User: The target is an OmpR/PhoB-type domain-containing protein from Actinomycetota: MDVSPIASTAPLGTQELALLRALIGCSGRVVSRRELARLAGMTTLHERRCDSLLVSIRKTLGPDSIRTVRGRGWMLNVENLEQATVLAAA

The starting design is an 88-residue minibinder: PSAAELKELRNQQKAFLELLNVFLDDIADIKKAGDKKLAEEATNVAVKYSKEFIKLVKKGESLEDLFNDFKAAVDSIRDKLDAIEAAQ

The two are predicted to dock like this:
């Protein structure tokens, strides 16, 4: 059973898109929660909120697209930059 | 590769990704201007260069030529956007 790798149904909300753009700008590098908040233009980005926003992104890009690095932050894998670009441009 | 070479590669990757993000903003502006065809063209450019970025990063190769080519493509799209905006 194949799931389309590019979902055309649900565009990202404003906060999800801002987070994705921040991850794109740091693709291949681990980004801390504080740095993500700064890059995404968010005053406060609690870890639970970050996890929630990432659920939406991972739903489209796949479960392995964004790596959680315990104690450090999150990373958009370089191999997923193409799909991330499609999603961010939609 | 030496420490200096790795630092240079990382700087090139950062520069490329910054340009990509600026270009994603340009795509949003094109959509606001209502030119669906140009927005589609710009998206295809962003996707193409993201694919090439992945290839070169995986090989550990310089991005200098890729960046220059990408910037030229971005500038070409921006010229078209400027023309649309000037006509309004």
């Amino acid at each position: 059973m194949d799931v389309s790798p590019i979902a055309s149904t649900a565009p990202l909300g404003t906060q999800e898109l801002a987070l994705l753009r921040a991850l794109i700008g740091c693709s291949g590098r681990v980004v801390s929660r504080r740095e993500l908040a700064r890059l995404a233009g968010m005053t406060t980005l609690h870890e639970r909120r970050c996890d929630s926003l990432l659920v939406s992104i991972r739903k489209t890009l796949g479960p392995d697209s964004i790596r959680t690095v315990r104690g450090r932050g999150w990373m958009l894998n370089v191999e997923n930059l193409e799909q991330a670009t499609v999603l961010a441009a939609a | 590769p030496s420490a200096a070479e790795l630092k240079e590669l990382r700087n090139q990757q950062k520069a490329f990704l910054e340009l990509l993000n600026v270009f994603l903003d340009d795509i949003a502006d094109i959509k606001k201007a209502g030119d669906k065809k140009l927005a589609e063209e710009a998206t295809n450019v962003a996707v193409k260069y993201s694919k090439e970025f992945i290839k070169l990063v995986k090989k550990g190769e310089s991005l200098e030529d890729l960046f220059n080519d990408f910037k030229a493509a971005v500038d070409s799209i921006r010229d078209k956007l400027d023309a649309i905006e000037a006509a309004q």

Where does it sit?

Reply: All structures and binding outcomes here are computed rather than measured. Binder helix 1 lies against the target's Arg21, Ile24, Gly25 and Ser27 and reaches its C-terminal alanines. Helix 2 covers the target's Val78, Glu79, Glu82 and Thr85. Both helices meet target Leu81.

User: Were the binder to carry Ser50→Leu, how would it fare?

Reply: Likely far worse than the start, which remains the incumbent, the best design so far. Ser50, in helix 2, rests against target Leu81 and hydrogen-bonds to target Thr85. The variant has no reliable placement, perhaps because leucine is too bulky here.

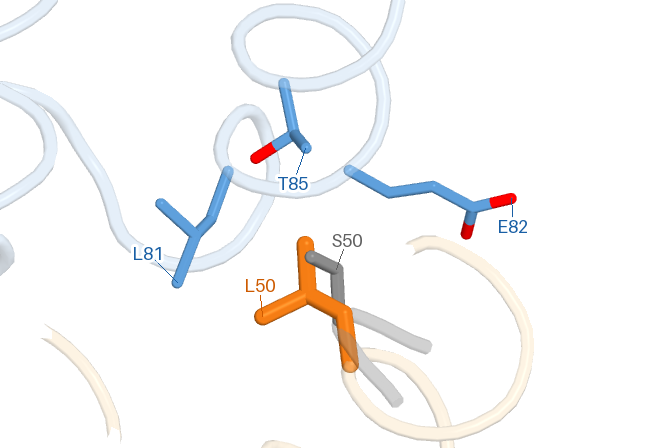
Ser50→Leu beside target Leu81, Glu82 and Thr85, with the old side chain gray, the new orange and target residues blue. Throughout, dashed lines are the polar contacts of just the one model drawn; the discussion ignores those that don't recur across predictions.

User: Does Asn21→Glu make it bind better?

Reply: No, predicted binding is far worse. Binder Asn21, in helix 1, hydrogen-bonds to the backbone of target Arg21. Glutamate's side chain cannot donate such a bond, which may be why no convincing complex emerges.

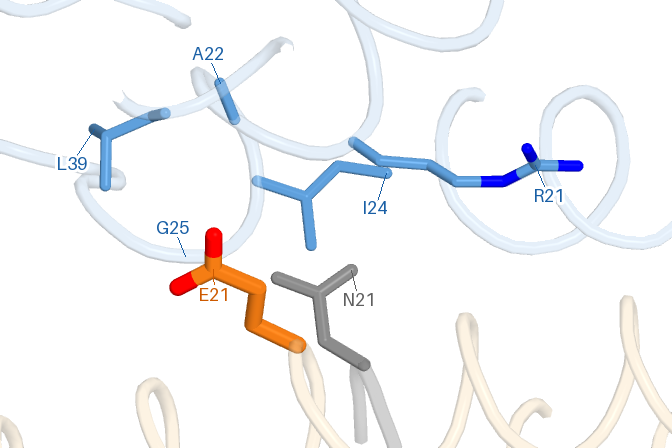
Asn21→Glu near target Arg21, Ile24 and Gly25.

User: True or false: Asp25→Leu with Lys58→Ser changes binding very little.

Reply: False; modelled binding deteriorates sharply, and the docking is uncertain. Asp25 forms a salt bridge with target Arg21, while Lys58 only grazes target Glu79. Losing the bridge is a plausible cause, but the edits are not separated.

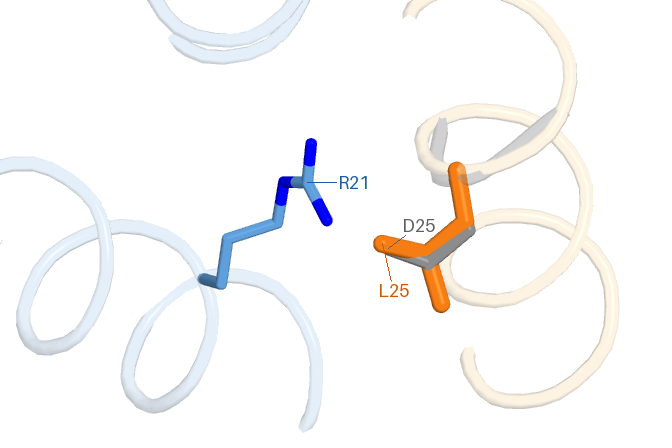
Asp25→Leu by target Arg21, with the variant laid onto the earlier pose.

User: Stronger or weaker with Asp82→Glu?

Reply: Stronger, by prediction, so this variant becomes the incumbent. This binder position, in helix 3, makes no lasting target contact with either side chain, so the contacts don't explain the gain.

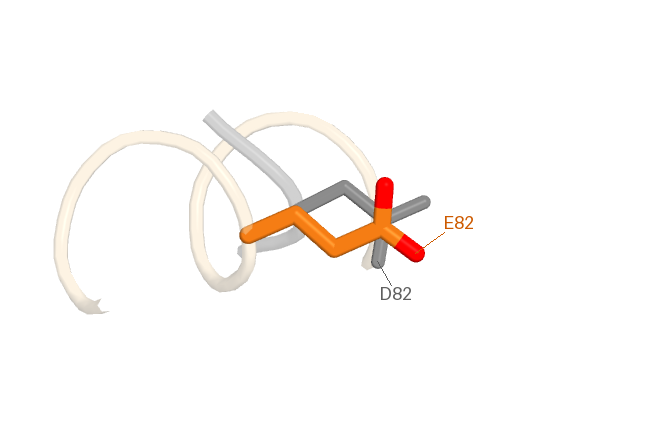
Asp82→Glu, with no target residue close enough to draw.

User: How would Asn21→Lys with Ala46→Ser fare against that incumbent?

Reply: Likely far worse. Asn21 hydrogen-bonds with target Arg21, and Ala46, in helix 2, brushes target Thr85. The variant docks differently, with neither new residue holding a contact. Lysine's positive charge may be unwelcome beside the arginine.

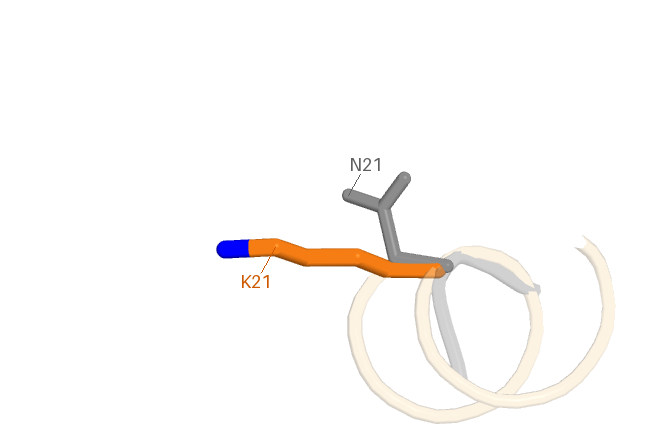
Asn21→Lys, with the old binder laid onto the new pose and no target residue near enough to draw.

User: Does Leu17→Ile with Ser50→Leu help?

Reply: No, expected binding falls steeply, with no dependable docking. Leu17, in helix 1, nestles against target Gly25, Ser27 and Leu81. Isoleucine branches nearer the backbone and might fit differently, but Ser50→Leu is already very damaging alone.

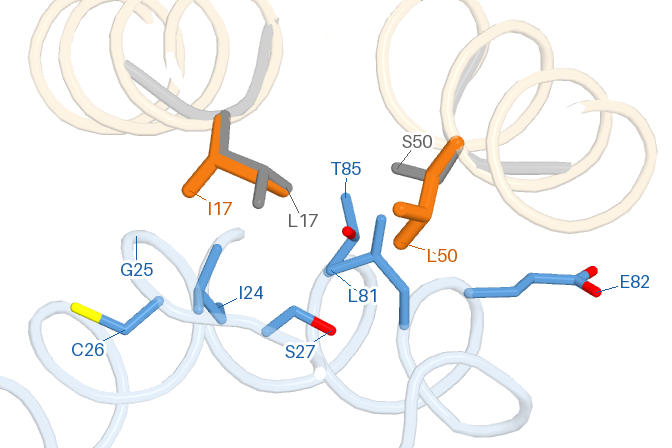
Leu17→Ile and Ser50→Leu laid onto the earlier pose, near target Gly25, Ser27, Leu81 and Thr85.

User: True or false: Arg10→Lys with Ile27→Met makes little difference.

Reply: False; computed binding is far worse, and the placement is unresolved. In helix 1, Arg10 skims target Arg29 and Ile27 leans on target Ala89. The edits preserve charge and hydrophobicity respectively, and these contacts don't explain so large a loss.

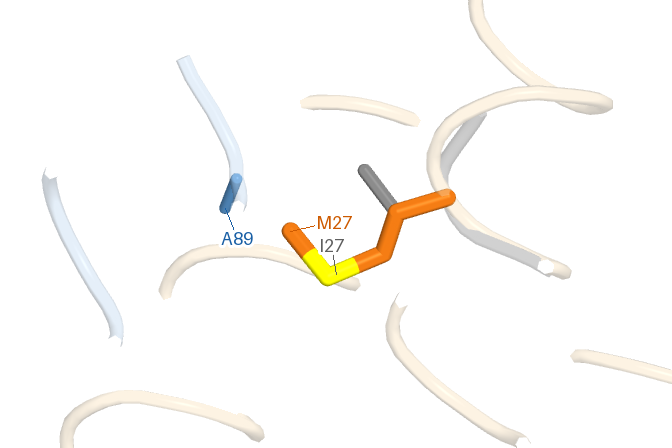
Ile27→Met laid onto the earlier pose, beside target Ala89.

User: Pick the word for Glu52→Lys with Phe53→Tyr: stronger or weaker?

Reply: Stronger in the predictions, and both helix 2 edits join the incumbent. Tyrosine keeps phenylalanine's contact with target Leu81, while binder position 52 stays off the interface. The added hydroxyl or the charge reversal could be responsible.

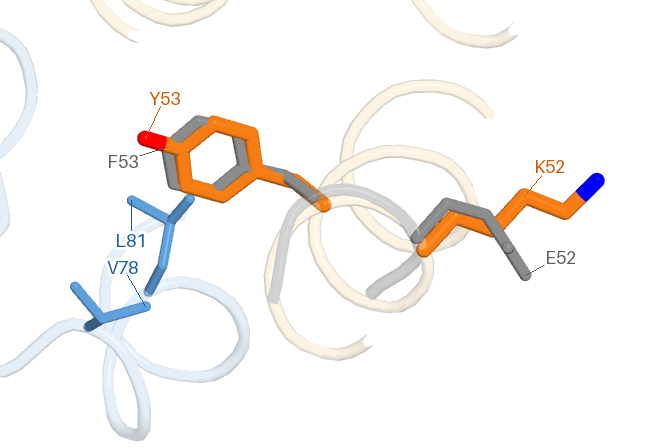
Phe53→Tyr and Glu52→Lys, with target Val78 and Leu81.

User: Were it to carry Val47→Leu, how would it do?

Reply: Likely far worse. Val47, in helix 2, sits against target Glu82, whereas leucine meets target Thr85 and Val86 instead. The longer side chain seems not to fit where valine does.

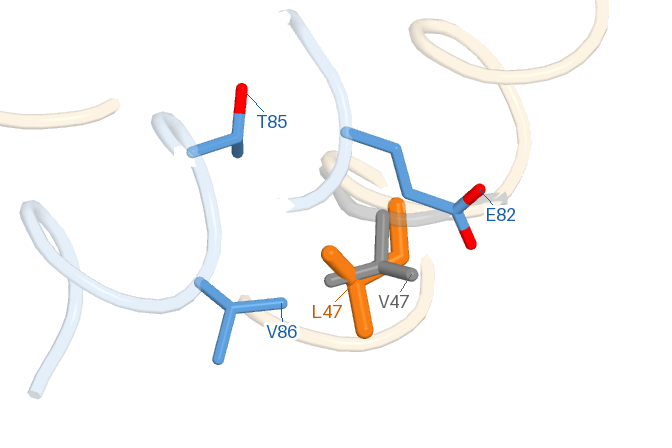
Val47→Leu among target Glu82, Thr85 and Val86.

User: Does Asp25→Glu with Ser50→Glu improve binding?

Reply: No, it is predicted to be far worse, with no trustworthy complex. Glu25 could in principle keep the bridge to target Arg21. Glu50 would put a larger, charged group where serine meets target Leu81 and Thr85, making it the likelier, though unproven, cause.

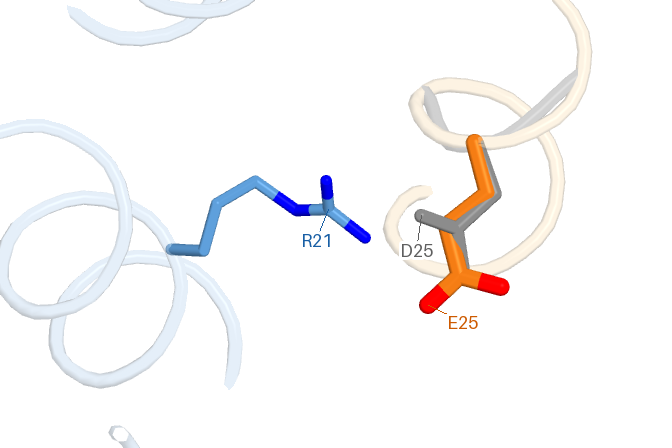
Asp25→Glu laid onto the earlier pose, beside target Arg21.

User: True or false: Ile54→Val with Ser76→Asn changes very little.

Reply: True, as modelled, so the incumbent stays. Ile54, in helix 2, touches target Val78, Glu79, Leu81 and Glu82; valine keeps only Val78. Binder Lys51 also loses its salt bridge to target Glu82, suggesting these contacts are dispensable. Position 76, in helix 3, has no stable target contact either way.

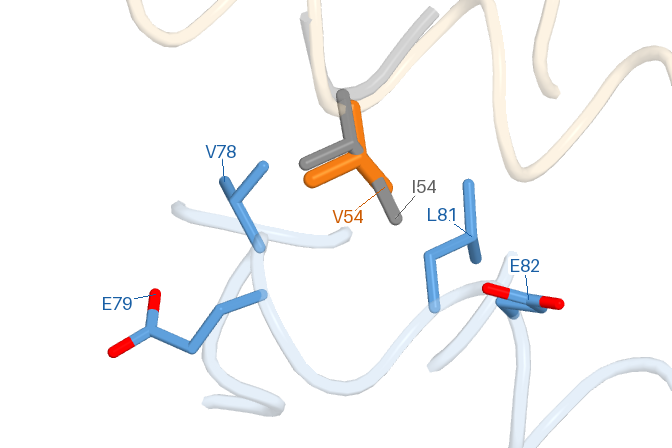
Ile54→Val facing target Val78, Glu79, Leu81 and Glu82.

User: Asp26→Leu with Asp65→Gly: stronger or weaker?

Reply: Stronger, as computed, and this variant becomes the incumbent. Neither position, in helices 1 and 3 respectively, engages the target before or after. Two negative charges disappear, but the contacts offer no explanation.

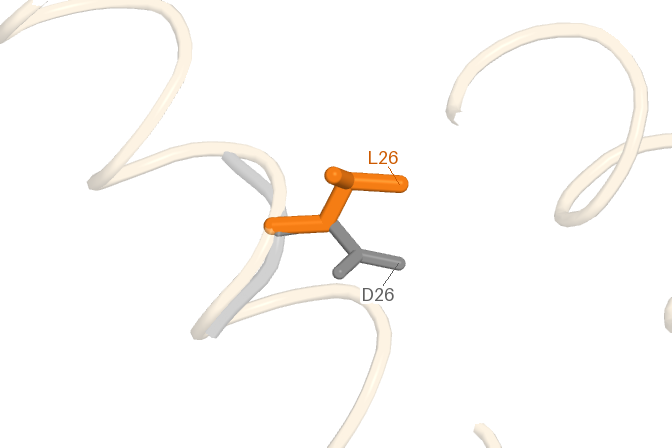
Asp26→Leu, with no target residue within drawing range.

User: How would Ser50→Thr compare?

Reply: Likely on par, so serine stays. Threonine touches target Leu81 and Glu82 but lacks the hydrogen bond to Thr85. Binder Ile27 gains contact with target Ala89, while Leu20 and Ile54 lose target Leu81 and Glu79 respectively. Small size may matter more here than the hydrogen bond.

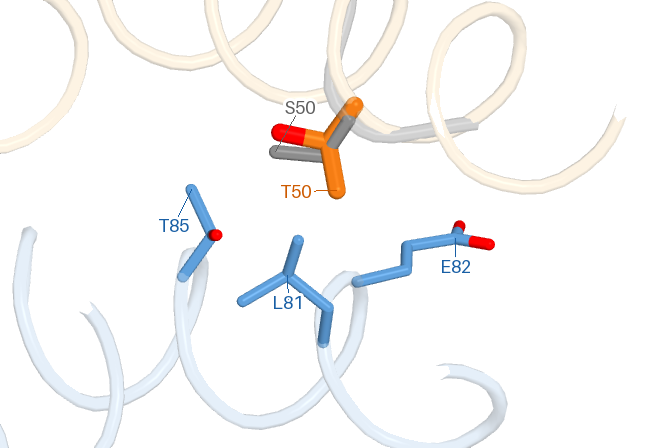
Ser50→Thr beside target Leu81, Glu82 and Thr85.

User: Does Leu20→His with Ser50→Trp bind better?

Reply: No, predicted binding drops heavily, and no clear binding mode remains. Leu20, in helix 1, makes hydrophobic contact with target Ile24 and Leu81. Histidine may be too polar for that patch, and tryptophan too large for serine's place.

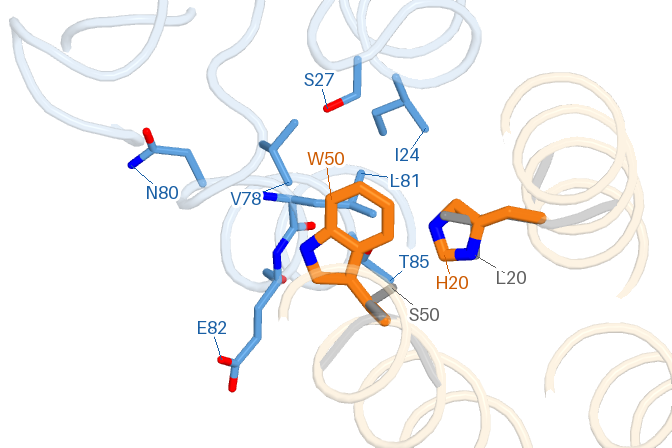
Ser50→Trp and Leu20→His laid onto the earlier pose, near target Ile24, Leu81 and Thr85.

User: True or false: Lys31→Ile with Ala46→Ser hardly matters.

Reply: False; expected binding is far worse. Lys31, in helix 1, hydrogen-bonds to the backbone of target Ala89 and Ala90, whereas isoleucine merely touches Ala89. Position 46 still only grazes target Thr85. The binder shifts: Ile27 reaches target Ala89, but Leu17 and Leu20 lose some packing. The lost bonds may matter, though Ala46→Ser is never tested alone.

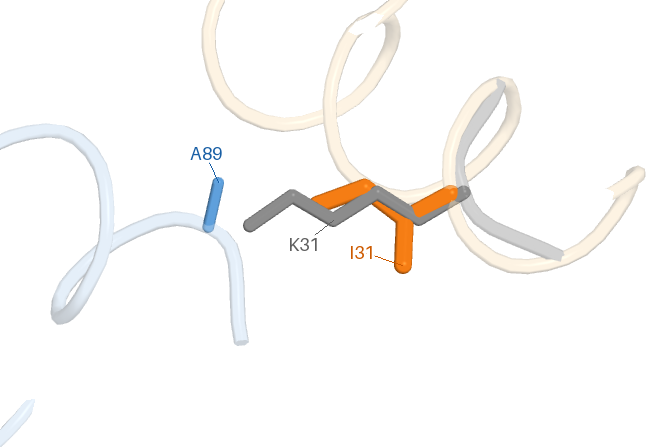
Lys31→Ile by target Ala89, with the old binder laid onto the new pose.

User: Stronger or weaker for Lys31→Arg with Ile54→Gln?

Reply: Neither; they are predicted about equal to the incumbent, which stays. Arginine keeps the backbone bond to target Ala89 and rests on Ala90. Glutamine retains isoleucine's contacts and bonds to the backbone of target Leu81 and Glu82, while binder Lys51 loses its salt bridge. Gains and losses may cancel.

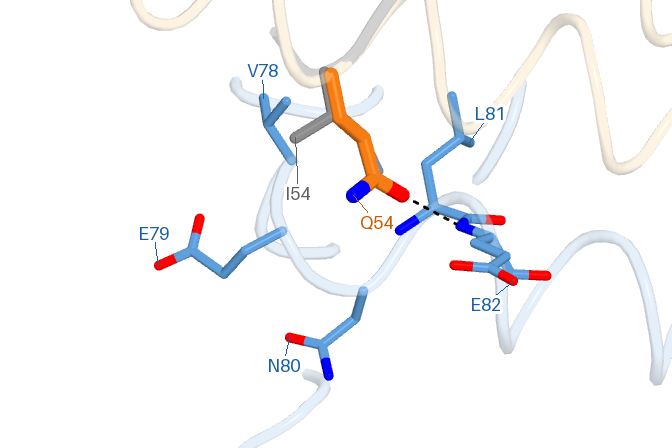
Ile54→Gln facing target Val78, Glu79, Leu81 and Glu82.

User: Were the binder to carry Leu24→Tyr and Tyr53→Asn, how would it fare?

Reply: Likely far worse. Tyr24, in helix 1, keeps leucine's contacts with target Arg21, Ala88 and Ala89. Asn53 trades the ring's contact with target Leu81 for a backbone bond to target Gly25. The binder slides, moving Leu17 from target Gly25, Ser27 and Leu81 to Ala22 and Leu39. Uncovering Leu81 may be the cost, and either edit could drive it.

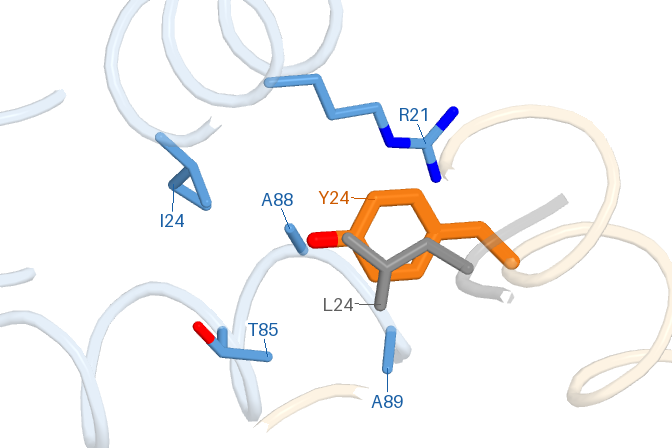
Leu24→Tyr near target Arg21, Ala88 and Ala89.

User: Which design is best overall?

Reply: The one carrying Asp26→Leu, Glu52→Lys, Phe53→Tyr, Asp65→Gly and Asp82→Glu: PSAAELKELRNQQKAFLELLNVFLDLIADIKKAGDKKLAEEATNVAVKYSKKYIKLVKKGESLEGLFNDFKAAVDSIRDKLEAIEAAQ

It is predicted to bind far better than the start, with a confidently modelled interface. Of its new residues, only Tyr53 steadily touches the target.

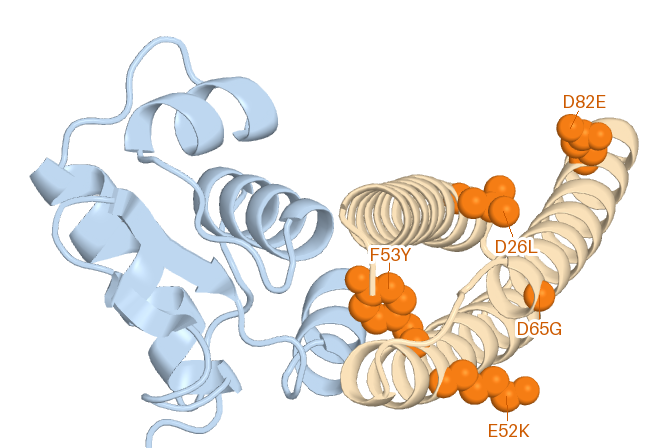
The final complex, with the target pale blue, the binder pale orange and changed side chains as orange spheres.

User: What does this target want from a binder?

Reply: The predictions favor hydrophobic cover around target Leu81, from binder Leu17, Leu20 and an aromatic ring at 53. Binder Asn21, Leu24 and Asp25 meet target Arg21 with hydrogen bonds, packing and a salt bridge. Lysine or arginine at 31 reaches the target's C-terminal backbone. On helix 2, they favor valine at 47 and a small serine or threonine at 50, while 54 appears tolerant.

They disfavor leucine at 47 or 50 and glutamate at 21. Less certainly, since the evidence comes from paired edits, they argue against lysine at 21, other large residues at 50, polar replacements for Leu20 or the ring at 53, and hydrophobic ones for Asp25 or Lys31.